Engineer: The target is an Arm DNA-binding domain-containing protein from Pseudomonadota, possibly just one domain of it: MLTDKRAKALKPTDKPVFDSKVTGLLLTPIKAGCKWILRFTSPVTRKRRDAGLGTYPEISIAEVRDKALAMRKLIDNGEDPIYQRHRDREVAAVAAAALTFEKAARQVHEELKPGWKNEKHAAQ

The starting binder is a nanobody, numbered sequentially along its chain: QVQLVESGGGLVQAEGSLRLSCLVSGDVPSNLLWGWYRQAPGKQREFVARIIGDSDIKYADSVRGRFTISKDNSKKTLYLQMGSLQPEDTAVYYCRLITFDDYWGQGTQVTVSS

How does it sit?

Analyst: It has no reliable placement on the target. All the structures and outcomes we discuss are computed, not measured.

Engineer: The first trial is L33F+I52V+Y103K, in the binder's CDR1, CDR2 and CDR3 respectively, with no established contacts to lose. Does it leave predicted binding intact?

Analyst: Yes, essentially untouched. The binder still finds no settled position, so contacts tell us nothing. The start remains the running best.

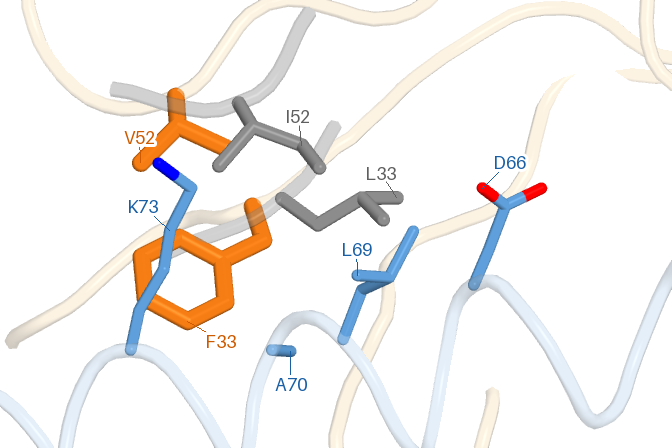
L33F and I52V near target D66, L69, A70 and K73, with old side chains gray, new ones orange and target residues blue. These views use one predicted model apiece and draw its polar contacts as dashes; the description keeps to bonds found in a majority of the models.

Engineer: From that same unplaced start, is the binder predicted to bind better with L33K+F100Y, in CDR1 and CDR3?

Analyst: No, worse, and it remains unplaced. Burying a charge at position 33 could be costly, but no contacts support that explanation.

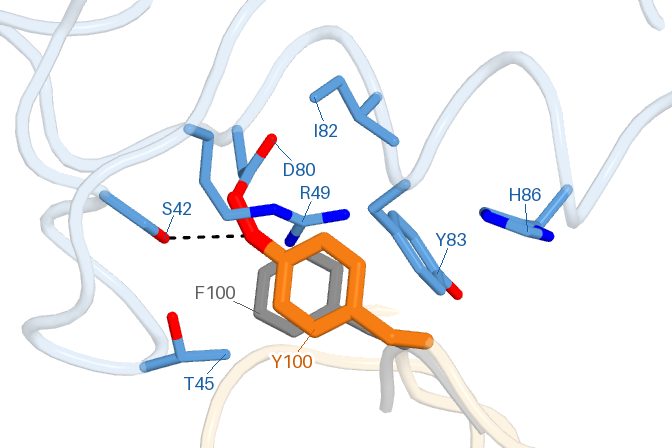
F100Y near target R49, I82, Y83 and H86, with the old binder laid onto the new pose.

Engineer: S30R+F100Y also changes CDR1 and CDR3 residues with no known partners. How does it change predicted affinity?

Analyst: It probably raises it, and this becomes the running best. A definite pose appears: R30 forms a salt bridge with target E79, and Y100 rests against target L74, Q84 and R85. A charge pair and a broad ring plausibly anchor the loops together, though F100Y did not suffice alongside L33K.

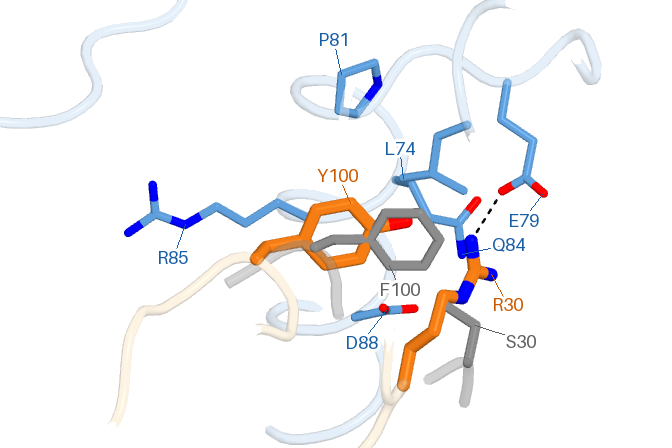
F100Y and S30R with target L74, E79, Q84 and R85.

Engineer: Binder L33 now lies against target D66 and A70, and D102, in CDR3, against target K67. What would you anticipate from L33Y+D102Q?

Analyst: A large predicted decline, with no dependable pose left. Tyrosine may fit poorly, or removing the negative charge beside K67 may matter; the pair cannot separate these.

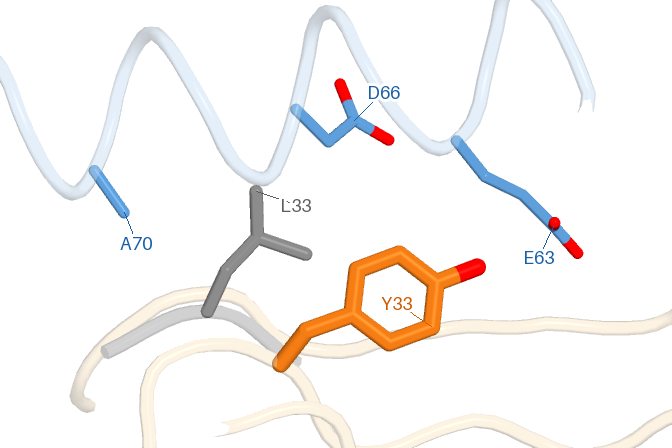
L33Y with target E63, D66 and A70.

Engineer: P29, in CDR1, contacts target D88. Say whether P29Y hurts or helps modelled binding.

Analyst: Neither, so it is not kept. Y29 only grazes D88, suggesting that the larger ring finds little to grip in this pose.

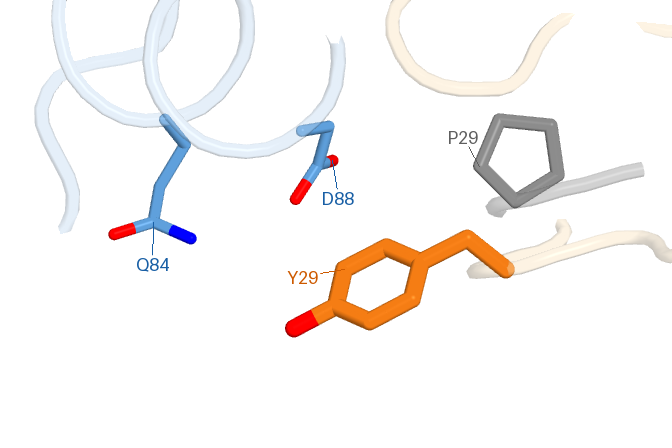
P29Y with target Q84 and D88.

Engineer: Assume R30F replaces the arginine paired with target E79. Is binding predicted to drop?

Analyst: Yes, it is. F30 merely brushes target L74, and the salt bridge is gone. This lone substitution suggests that position 30 gains more from charge pairing than from hydrophobic bulk.

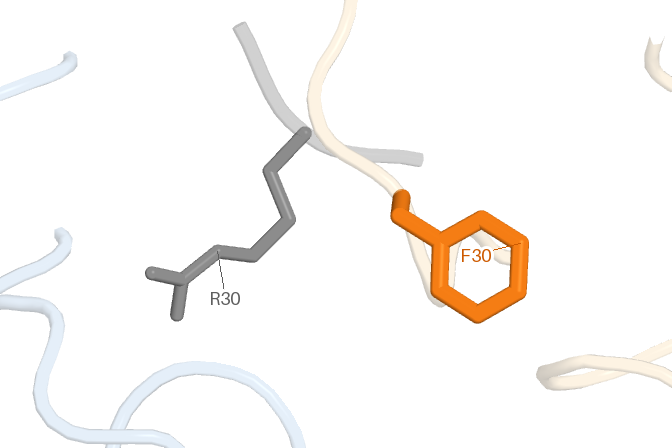
R30F, with the old binder laid onto the new pose and no target residue near enough to draw.

Engineer: Does L33F alone, at the leucine touching target D66 and A70, leave predicted binding intact?

Analyst: Yes, and it improves it, giving a new running best. F33 keeps the D66 contact but not A70, so the contacts don't explain the gain. Perhaps the flat ring fits the helix surface better, a benefit that would have been hidden in the unplaced first trial.

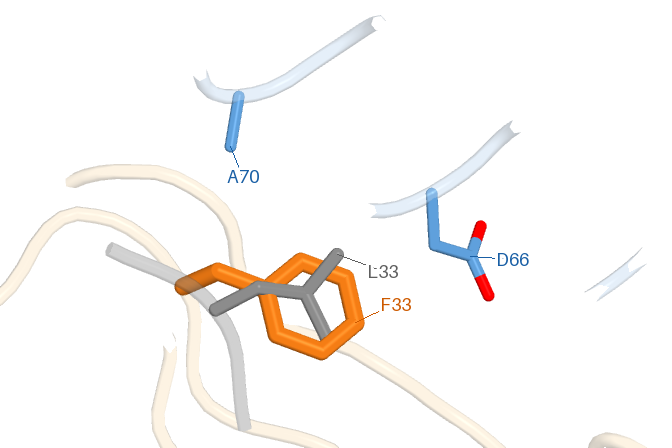
L33F with target D66 and A70.

Engineer: In CDR3, I98 sits against target K67 and A70, and D101 pairs with target R89. Is predicted binding better with I98L+D101S?

Analyst: No, far worse, and the binder loses its defined position. Serine cannot replace the salt bridge, a likely cost, although leucine's different branching may also disturb the fit.

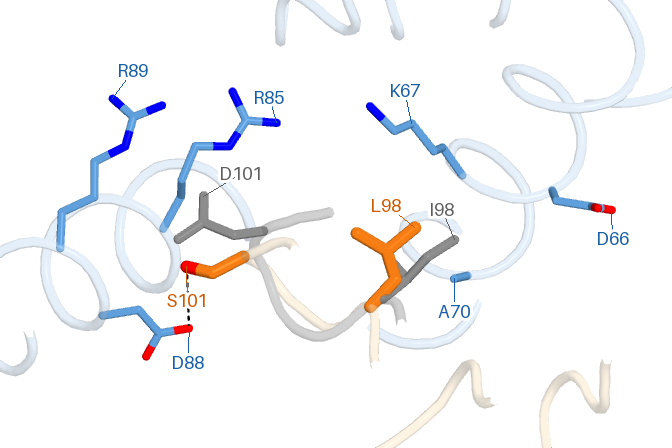
I98L and D101S with target K67, A70 and R89.

Engineer: L32G+F33L+I98T changes binder residues touching target L74, D66, and K67 with A70, respectively. What happens to modelled affinity?

Analyst: It probably falls. G32 has no lasting contact, L33 keeps D66, and T98 keeps only K67. The binder shifts, gaining contacts that include a salt bridge from its R50 to target D66, but losing hydrogen bonds from its Y37 and R96 and the contact between Y100 and target L74. Shrinking three hydrophobic side chains probably leaves the interface underfilled.

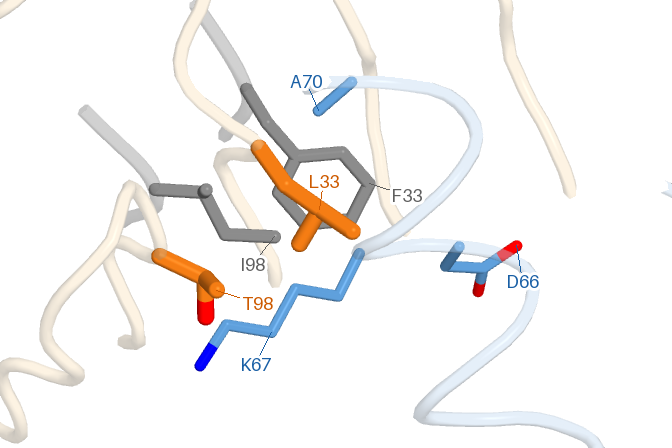
F33L and I98T with target D66, K67 and A70.

Engineer: Binder F33 touches target D66, I52 lies on target L69 and K73, and D101 pairs with target R89. What do you expect from F33N+I52V+D101Y?

Analyst: A steep predicted decline, with no credible placement. The ring, some hydrophobic bulk and a salt bridge all go at once, so any could be responsible.

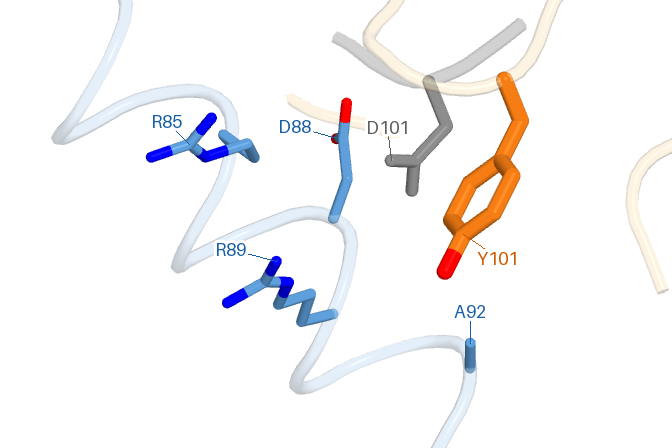
D101Y with target R85, D88, R89 and A92.

Engineer: R96, in CDR3, rests on target E63 and hydrogen-bonds to its backbone, while D101 holds target R89. Does R96T+D101W hurt or help in the prediction?

Analyst: It hurts badly, and the pose dissolves. Threonine is probably too short for R96's role, and tryptophan cannot form a salt bridge. Three different replacements of D101 now coincide with collapse, which implicates its charge, although none comes alone.

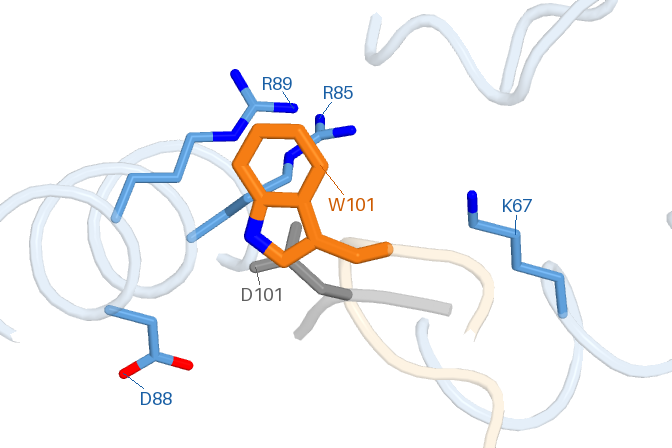
D101W with target K67, R85, D88 and R89, the variant laid onto the earlier design's pose.

Engineer: Take P29Y+I52E, where the proline touches target D88 and the isoleucine target L69 and K73. Is binding predicted to drop?

Analyst: No, it is predicted to rise, and this is the new running best. E52 forms a salt bridge with K73, and Y29 reaches target A92 and A122. Binder F33 adds L69 and K73, R50 pairs with target D66, and Y100 lets go of D88. Since P29Y alone was neutral earlier, the new charge pair is a plausible cause, but Y29 sits differently here and may contribute.

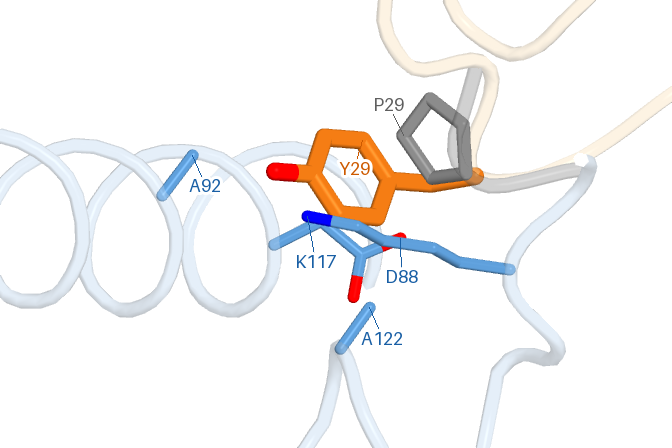
P29Y with target D88, A92, K117 and A122, the old binder laid onto the new pose.

Engineer: L32, in CDR1, nestles against target A70 and L74. Does L32I leave modelled binding intact?

Analyst: Yes, essentially unchanged, and leucine stays. I32 touches the same two residues, so this hydrophobic patch seems to accept either shape.

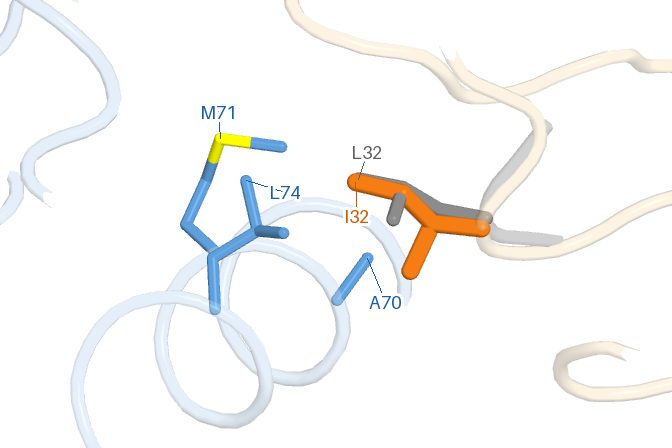
L32I with target A70, M71 and L74.

Engineer: Neither G53 nor K58, in CDR2, has a persistent target contact. Is predicted binding better with G53Y+K58E?

Analyst: No, worse. Y53 lies on target K73 and hydrogen-bonds to the backbone of target A70, while E58 has no partner. The pose moves: binder Y100 gains P81 and D88, and F33 loses K73. The shift or the charge reversal may outweigh the additions, but the contacts don't settle it.

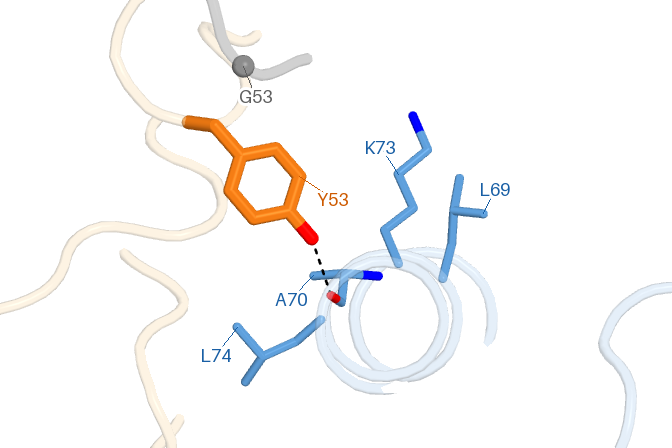
G53Y with target L69, A70, K73 and L74.

Engineer: N31, in CDR1, touches target W116, and I98 touches target K67. How does N31I+I98M change computed affinity?

Analyst: It probably lowers it. I31 loses W116, while M98 keeps K67. Binder Q44, R96 and Y100 gain contacts with target D4, D66 and P81, respectively, but F33 loses L69 and K73. Poorer packing around that ring may be the cost, with neither substitution singled out.

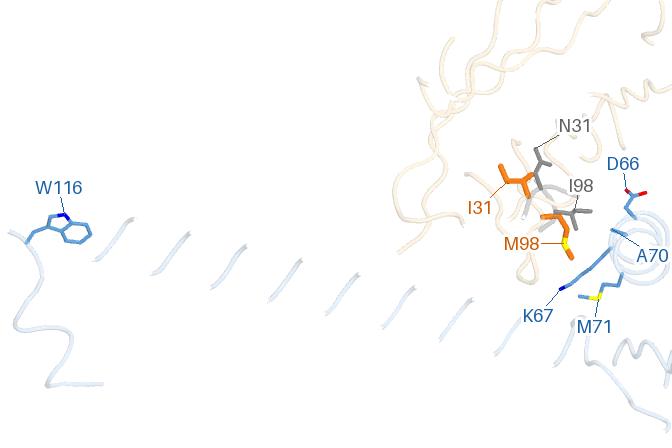
I98M and N31I with target D66, K67, A70, M71 and W116.

Engineer: N31K+G53Y+S55D changes the asparagine on target W116 and two CDR2 residues without steady partners. What would you anticipate?

Analyst: A predicted improvement, so it becomes the running best. Y53 lies across target K73 and L74 and hydrogen-bonds to N77, while K31 and D55 make no stable contact. The binder shifts, bringing its Y29 onto target Q84, R87 and D88, while F33 loses K73 and Y100 loses L74 and Q84. G53Y also appeared in a losing pair, so its benefit, if any, seems to depend on its companions and the pose.

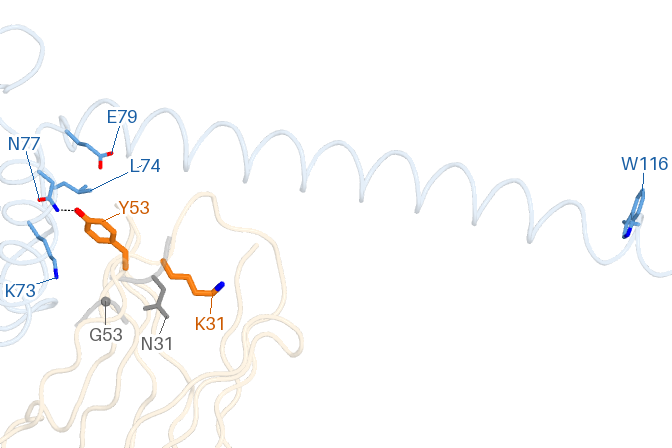
G53Y and N31K with target K73, L74, N77, E79 and W116.

Engineer: Which design is best overall?

Analyst: That one, carrying P29Y+S30R+N31K+L33F+I52E+G53Y+S55D+F100Y. It is predicted to bind far better than the start, with a confidently modelled interface. Its sequence is: QVQLVESGGGLVQAEGSLRLSCLVSGDVYRKLFWGWYRQAPGKQREFVARIEYDDDIKYADSVRGRFTISKDNSKKTLYLQMGSLQPEDTAVYYCRLITYDDYWGQGTQVTVSS

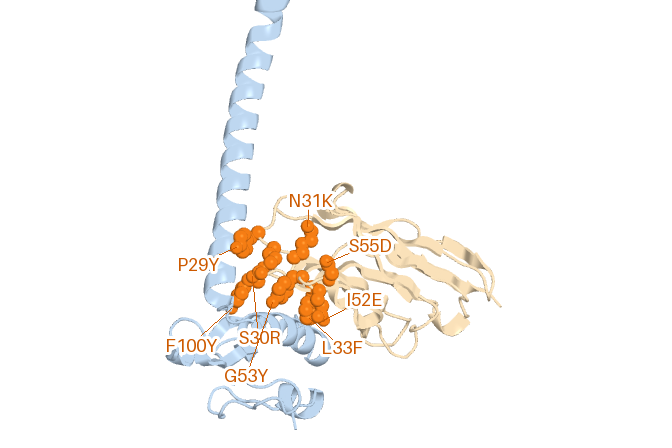
The whole final complex, target pale blue and binder pale orange, with side chains that differ from the start as orange spheres.

Engineer: What does this target want from a binder?

Analyst: The predictions favor hydrophobic packing on its mostly helical face, ringed by complementary charges. In the middle, binder position 32 takes leucine or isoleucine against target A70, M71 and L74. Position 33 favors phenylalanine against target D66, L69 and A70, and I98 rests on target K67.

Tyrosines extend the interface by combining packing with hydrogen bonds. Binder Y100 lies among target A51, M71, P81 and R85, Y53 reaches target N77, and Y29 covers target Q84, R87 and D88. All three were adopted alongside other substitutions, so their separate worth is uncertain.

Around them, the predictions favor binder arginines facing acids: R30 with target E79, R50 with D66, and R45 and R96 at E63. Binder acids face the bases: E52, D54 and D56 with target K73, and D101 with R89, while D102 sits beside K67. The framework also contributes, with Y37 hydrogen-bonding to target D66 and W104 resting on E63.

They argue against trading R30 for a hydrophobic ring and, less directly, against removing D101's charge, shrinking the central hydrophobic side chains or putting polar ones at position 33. An added contact alone is a poor guide, because it can come with a shift that costs others.